# Designing an antibody Fv against a MarR family regulator

An arginine on a loop of the target sat amid acidic and aromatic side chains of the starting antibody. That target was a MarR family DNA-binding transcriptional regulator from Actinomycetes. All structures and binding outcomes here are computed predictions, with no measured affinities behind them.

Target sequence: MNHPRRELDPVIHSPVRFSVVAALSGVEQAEFRFIRDTVEVSDSALSQHVAALEQAGYVKVTKGRAGRRAKTWLALTESGRRAFTHHLAVLNRIATEPPQPPPEP

Starting Fv: VH: EVQLVQSGAEVKKPGESLKISCKGSGYDFTDGLMGWVRQMPGKGLEWMGDIFLDKLKIYYSEKFKVQVTISADKSISTAYLQWSSLKASDTAMYYCARDSWLHGIPFDYWGQGTLVTVSS VL: DIVMTQTPLSLSVTPGQPASISCRSSQSLVDSDGDNQLHWYLQKPGQSPQLLIYEASERAEGVPDRFSGSGSGTDFTLKISRVEAEDVGVYYCMQTLEYPVTFGQGTKVEIK

The predicted pose of the binder on its target:
Amino acid sequence: MNHPRRELDPVIHSPVRFSVVAALSGVEQAEFRFIRDTVEVSDSALSQHVAALEQAGYVKVTKGRAGRRAKTWLALTESGRRAFTHHLAVLNRIATEPPQPPPEP
Amino acid sequence: EVQLVQSGAEVKKPGESLKISCKGSGYDFTDGLMGWVRQMPGKGLEWMGDIFLDKLKIYYSEKFKVQVTISADKSISTAYLQWSSLKASDTAMYYCARDSWLHGIPFDYWGQGTLVTVSS
Amino acid sequence: DIVMTQTPLSLSVTPGQPASISCRSSQSLVDSDGDNQLHWYLQKPGQSPQLLIYEASERAEGVPDRFSGSGSGTDFTLKISRVEAEDVGVYYCMQTLEYPVTFGQGTKVEIK
């Protein structure tokens, strides 16, 4: 016996990290500043959340340069895409399954 | 938090050598560049050079490329600016500054400066 | 080298009044992405420079909205809508389109 909330991913179940993963789920990759502006957070806040997502194996960070200017791209890994899909399924179950009566002794 | 902490003020004589330092903390030091900027007393800012900290590639200002050596030690998150033979005209404030690596914002954090005084 | 020319070199402003600083480059600062590689810094007395505006018009984190940047190509303006005592210092424009990185001469802003 387990309530579905126990299957929620604690890394993804953050307002900002959920929004980052959701934004990345619709693209193959996106520039860091595009994600920052989309989810409306500071550079330092996004950097911390991206580090957490990268540590979990959900986001790949790719770094490059155009001359002197550094550029950073973010992409969901295959693991990240699966984790997000599962997280959404769990959220949908919590939101739409009818309450169940307590089990009878 | 990002911090750049520079070595202390120096009083030197012409002909002496000097190596000043800039230690970065609160971010991944190797994922970016460190620039050096000179400010002579009462004057404006002059770019001296950049070091890219992943492969230690250095770009010098033509004015400074034979006068100074830029280097870094990644193991202690420290960049250096070095003279082999100081001149009185090297009297100035020297700043380090980094780029914001993740989104390419130039010189978003600066060290506190190192005052170098070279007197004959 | 890209030459950066600031005007005026000195500005004396009554508190609460606007200020405007011009920066002109000897060639276009638009990069291949269409972004202007022109940035503004303030150096307050006795302090290190601090970033105000990057890429001509983007305010850095923590910079009050009374600071704004505009312009494109070779012609750029920094505006302070209402100058406060803490805004005193020297303002520099800087280009990073190509090496060598170059600064304007600086504009000293004082309260009169």

Antibody residues are marked VH or VL, target residues are unmarked, and numbering is sequential along each chain. The arginine, R68, formed salt bridges with VH D50 and VH D99. Nearby, acidic VL residues paired with R33, R69 and K71.

## Design 1: VL Y54F/E55T/E61Y

VL E55 in CDR-L2 paired with R33 and R69, framework residue VL Y54 grazed R33 and R36, and VL E61 had no lasting contact. Predicted affinity fell sharply. No reliable pose emerged, so the lost acid at VL 55 is only a suspect.

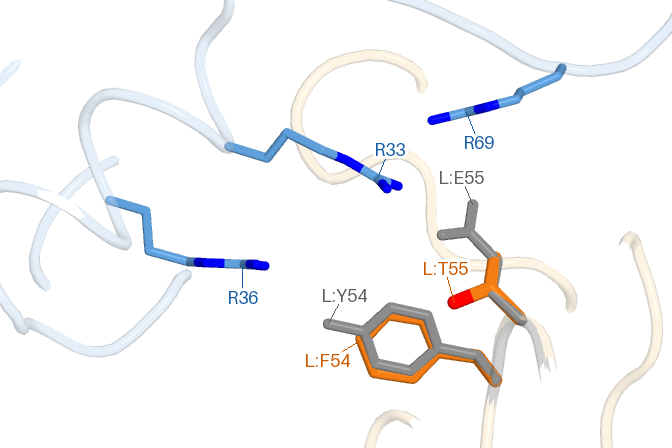
VL E55T/Y54F overlaid on the earlier pose near R33, R36 and R69, with old side chains gray, new ones orange and target residues blue. Each close-up shows one of several predicted models, with close polar atoms joined by dashes; some don't hold up in repeat predictions, and the text doesn't count them.

## Design 2: VH G32E and VL E61H/V101I

Of these residues, only VL V101 in CDR-L3 steadily touched the target, at R68. The variant underperformed the starting design in silico. Its binding geometry was too uncertain to show why.

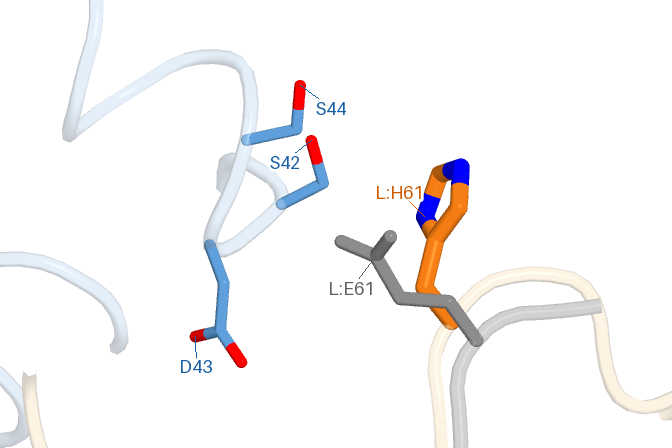
VL E61H beside S42, D43 and S44.

## Design 3: VH D50E/F52L and VL D33N

In CDR-H2, VH D50 paired with R68 and VH F52 lay against R65 and R68, while VL D33 in CDR-L1 bridged R69 and K71. Predicted affinity decreased. VH E50 kept its salt bridge, but VH L52, VH L33 and VH F107 no longer packed against R68, and neutral VL N33 lost its ion pairs. Either loss could have contributed.

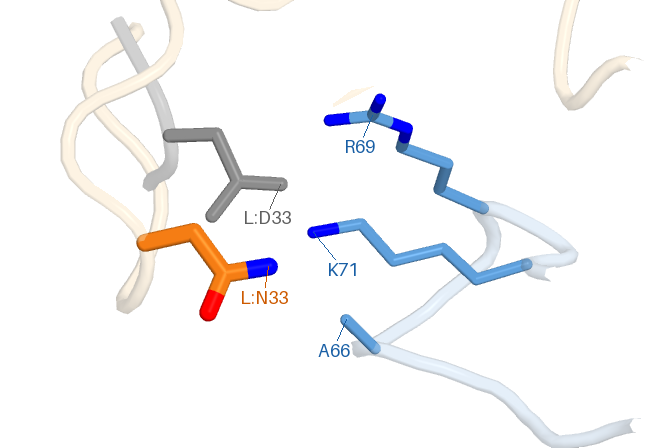
VL D33N near A66, R69 and K71.

## Design 4: VH L102W

VH L102 in CDR-H3 rested on F32 and T72. Tryptophan was predicted to be tolerated, with no clear gain, and was not kept. The larger ring also reached S47 and V50, but that added contact apparently was not enough.

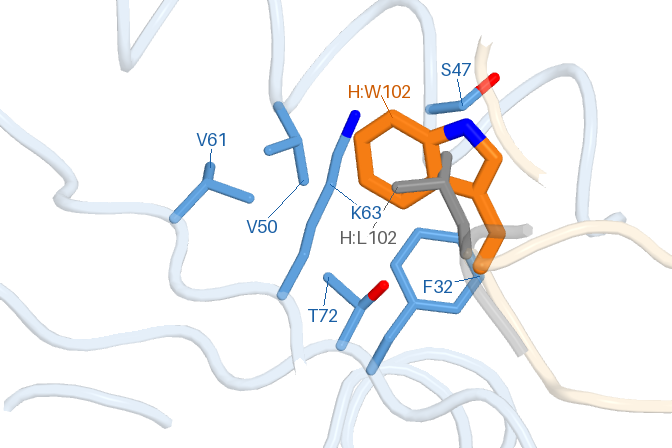
VH L102W among F32, S47, V50 and T72.

## Design 5: VL V101E

VL V101 offered R68 a small nonpolar surface. Glutamate was predicted to be severely damaging, and no dependable pose was found. Although an acid beside arginine looks attractive, it may have been costly to bury near the aspartates already serving R68.

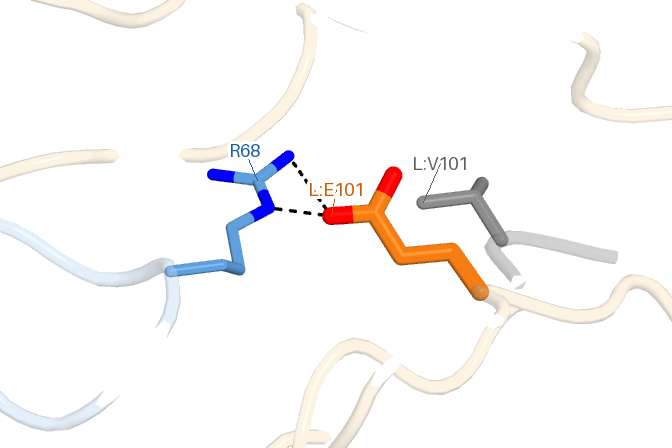
VL V101E next to R68.

## Design 6: VH H103S

VH H103 in CDR-H3 hydrogen-bonded to D43 and, through its backbone, to R33. Predicted affinity rose, and this became the working design. Serine kept both bonds, and VH S100 gained one to D43. The smaller side chain probably let the loop settle more comfortably.

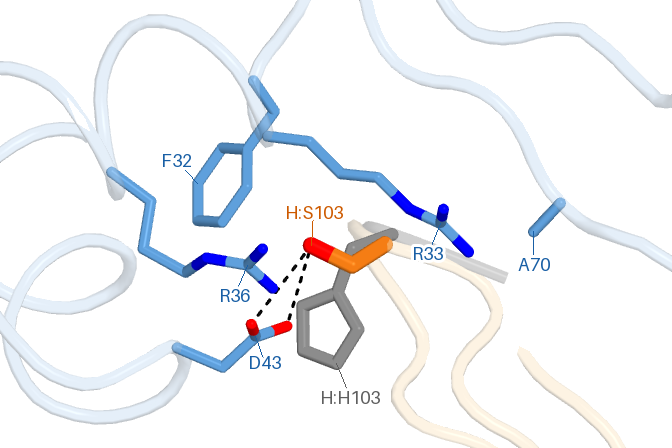
VH H103S near R33, R36 and D43.

## Design 7: VH S100G/L102W and VL L97D

VH S100 bonded to D43, VH L102 touched F32, S47 and T72, and VL L97 in CDR-L3 had no stable contact. The combination was predicted to be advantageous, and all of it was carried forward.

VH W102 extended to V50 and V61, VH G104 gained a backbone bond with A70, and VH D54 paired with R65. VH G100 gave up the D43 bond, VH D31 and VL D31 lost their salt bridges, and VL D97 stayed unengaged. Glycine may have helped the loop seat the tryptophan, but no single substitution can be credited.

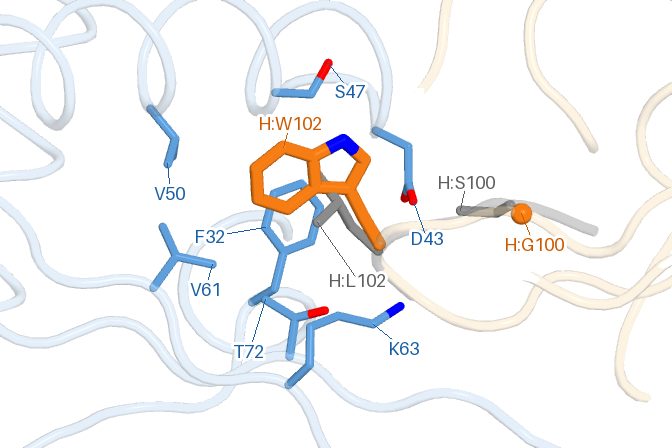
VH L102W/S100G with F32, D43, V50, V61 and T72.

## Design 8: VH S103Y

VH S103 touched R33 and bonded to D43. Tyrosine was predicted to destabilize the complex. It engaged R33 and R69 but lost the D43 bond, again suggesting that a small polar residue fit here better than a ring.

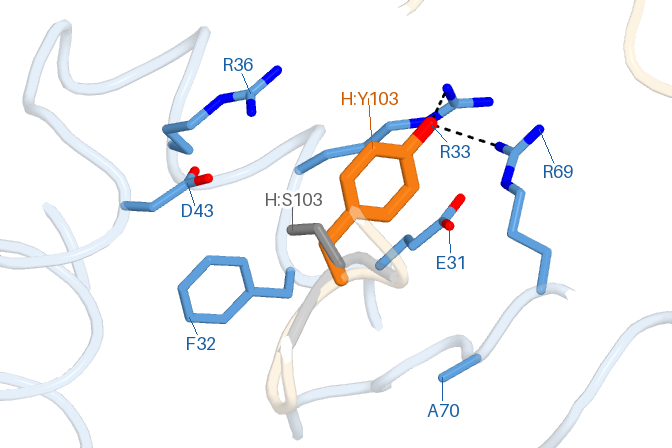
VH S103Y near R33, D43 and R69.

## Design 9: VH D99N/S103N/F107I

Within CDR-H3, VH D99 paired with R68, VH S103 bonded to R33 and D43, and VH F107 brushed R68. Predicted affinity decreased steeply. Neutralizing a partner of R68 is a plausible cause, but the variant could not be placed reliably and the substitutions came together.

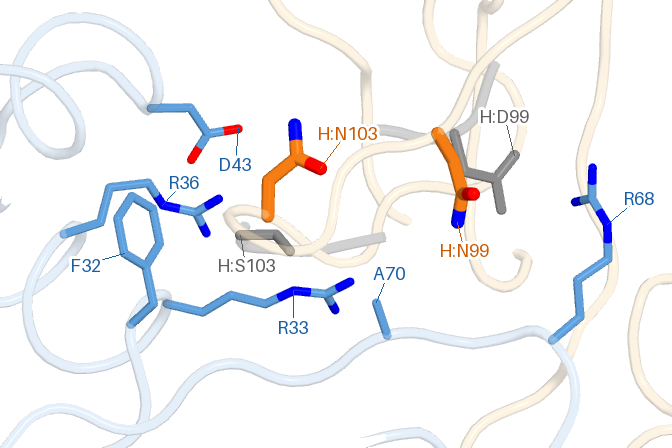
VH S103N/D99N with R33, D43 and R68.

## Design 10: VH D99L

This substitution changed only the CDR-H3 aspartate paired with R68. It underperformed the working design in silico by a wide margin. Leucine still touched R68 but could not offset its charge, which points to the salt bridge as important.

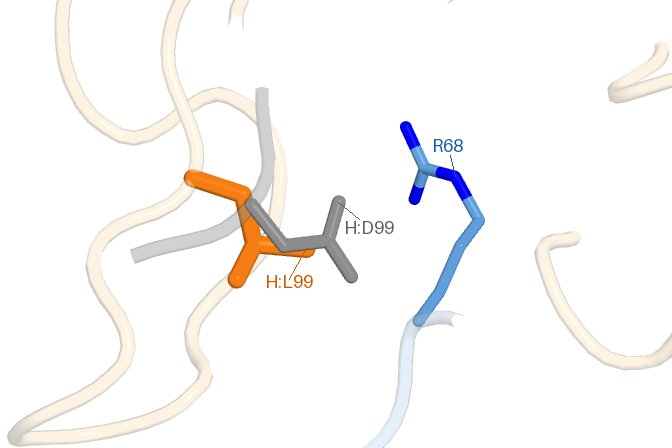
VH D99L beside R68.

## Design 11: VH G104L and VL D35E/Y54H

VH G104 shared a backbone bond with A70, VL D35 in CDR-L1 paired with R69, and VL Y54 now bonded to R36. The set was predicted to be highly damaging and gave no trustworthy pose. Leucine may have crowded the backbone contact, though the VL changes could also be responsible.

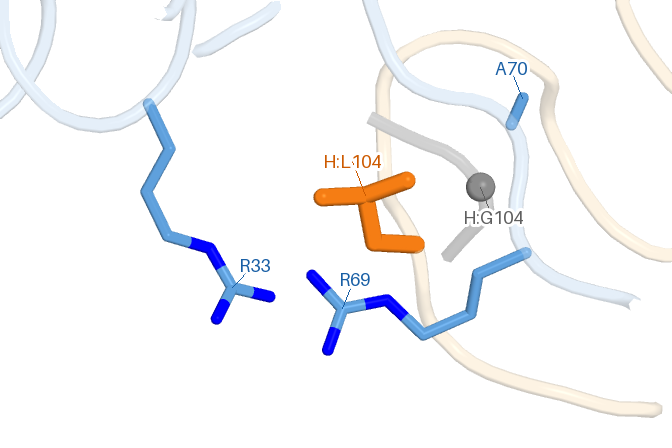
VH G104L near R33, R69 and A70.

## Design 12: VH W101P

VH W101 in CDR-H3 lay against K63 and bonded to it through the backbone. Proline was predicted to stabilize the complex and joined the working design.

Proline itself hardly met the target. However, VH W102 gained packing against K63 and a backbone-to-backbone bond with T72, and VH D31 regained its K63 salt bridge. Proline's restricted backbone probably shaped the loop to suit the target's strands.

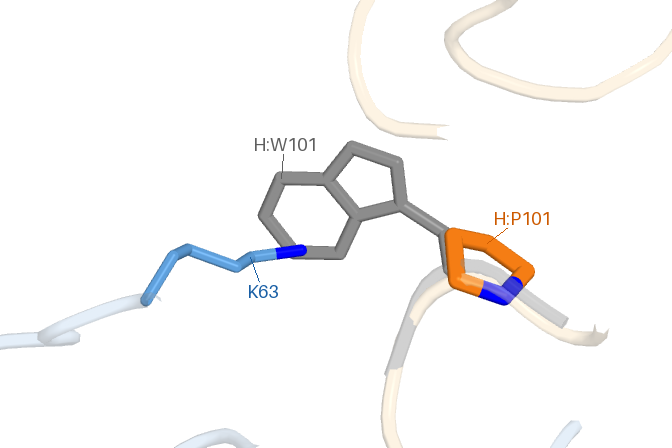
VH W101P beside K63.

## Design 13: VL Y99Q

VL Y99 in CDR-L3 leaned on R68. Predicted affinity was essentially unchanged, and tyrosine stayed. Glutamine made no persistent contact, but VH F107 met R68 and VL D31 paired with R69, perhaps compensating.

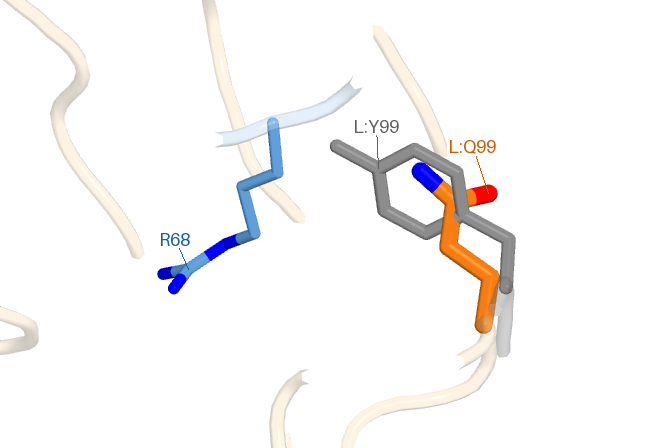
VL Y99Q near R68.

## Design 14: VH F52D/P101W and VL E61Q

VH F52 covered R65 and R68, VH P101 skimmed the target, and VL E61 now bonded to S42. Predicted affinity fell a long way. VH D52 gained a salt bridge to R65, but the aromatic packing, the S42 bond and the backbone pairing with A70 and T72 disappeared. Those losses likely outweighed the new ion pair.

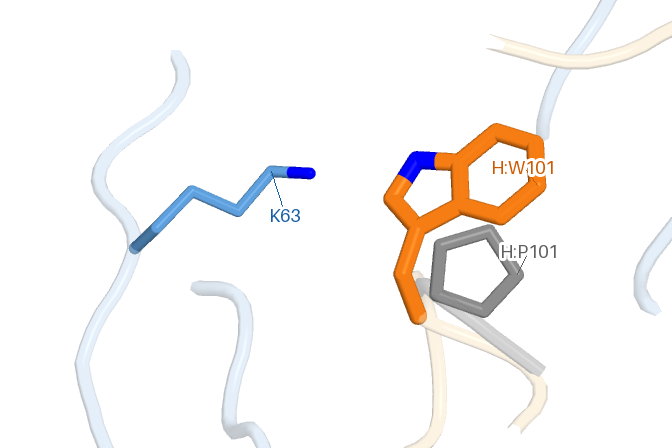
VH P101W next to K63.

## Design 15: VH D31I/D50T/P101Y

VH D31 in CDR-H1 paired with K63 and VH D50 with R68, while VH P101 made only glancing contact. These substitutions were predicted to destabilize the complex greatly. VH Y101 engaged K63, but both salt bridges were gone. The backbone pairing with A70 and T72 vanished again, consistent with a shaping role for proline.

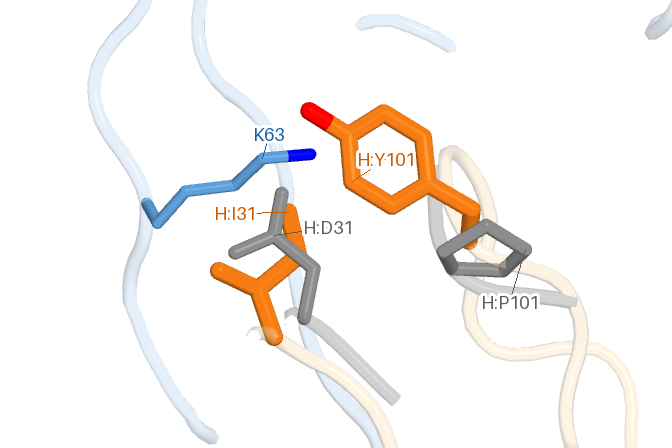
VH P101Y/D31I around K63.

## Design 16: VH D99G

VH D99 still formed its salt bridge with R68. With glycine, predicted affinity decreased, and the position lost touch with the target. The penalty was milder than leucine's in an earlier background, perhaps because a gap lets water reach the arginine's charge.

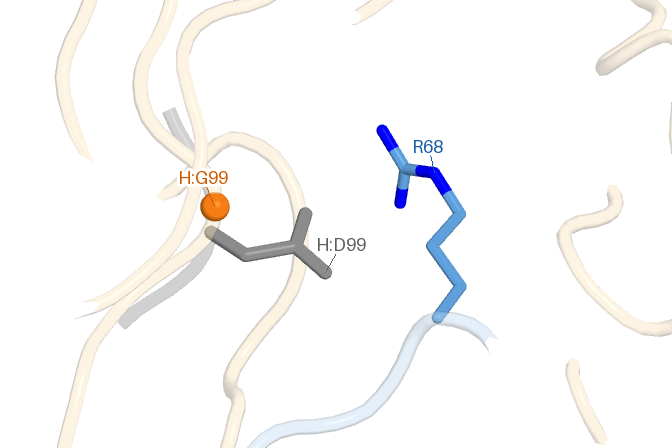
VH D99G beside R68.

## Design 17: VH G104S

VH G104 in CDR-H3 paired backbone to backbone with A70. Serine underperformed in silico. It touched R69 and bonded to the A70 backbone, but VH W102 lost its main-chain pairing with T72. Even a small side chain seemed to shift the loop.

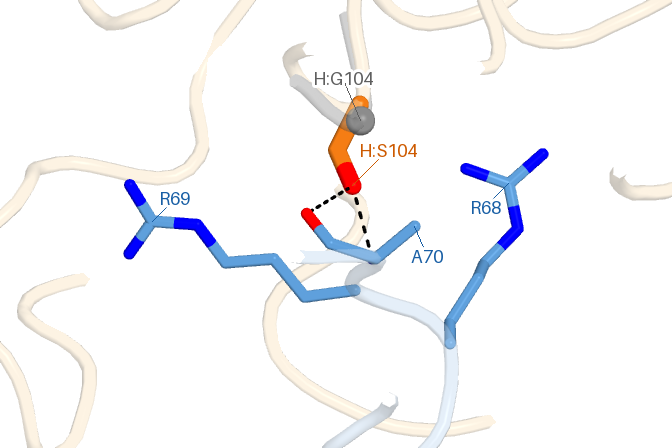
VH G104S near R68, R69 and A70.

## The final design

Design 12 was the best overall and far outperformed the start in silico, with a confidently modelled interface. It carried VH S100G/W101P/L102W/H103S and VL L97D.

Final Fv: VH: EVQLVQSGAEVKKPGESLKISCKGSGYDFTDGLMGWVRQMPGKGLEWMGDIFLDKLKIYYSEKFKVQVTISADKSISTAYLQWSSLKASDTAMYYCARDGPWSGIPFDYWGQGTLVTVSS VL: DIVMTQTPLSLSVTPGQPASISCRSSQSLVDSDGDNQLHWYLQKPGQSPQLLIYEASERAEGVPDRFSGSGSGTDFTLKISRVEAEDVGVYYCMQTDEYPVTFGQGTKVEIK

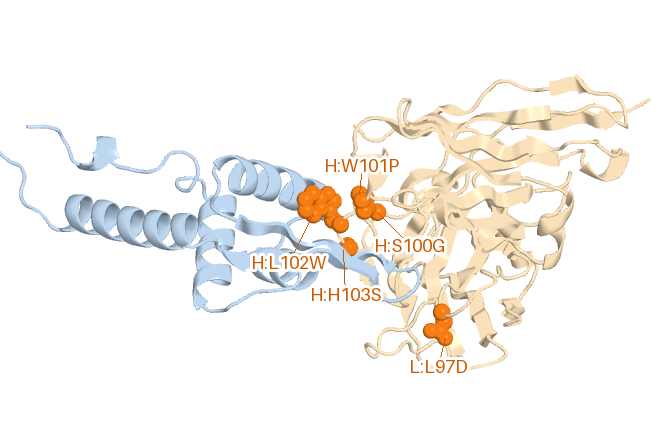
The final complex, with the target pale blue, the binder pale orange and side chains that differ from the start as orange spheres.

## What this target wants from a binder

The predictions favor well-placed acids against this basic surface: VH D50 and VH D99 at R68, VH D31 at K63, and VL D33, VL D35 and VL E55 around R69. The evidence is firmest for VH D99, the only one changed alone. R68 also appears to suit nonpolar neighbours such as VH F52, whereas an extra acid at VL 101 was strongly disfavored.

In CDR-H3, the predictions favor a shape that pairs with the backbone of A70 and T72. That means proline at VH 101, a small hydrogen-bonding serine at VH 103 and glycine at VH 104. Tryptophan at VH 102 covers F32 and V50, though it was part of a gain only in combination. The changes to avoid are removing R68's acidic partners, putting aromatic rings at VH 101 or VH 103, and adding a side chain at VH 104.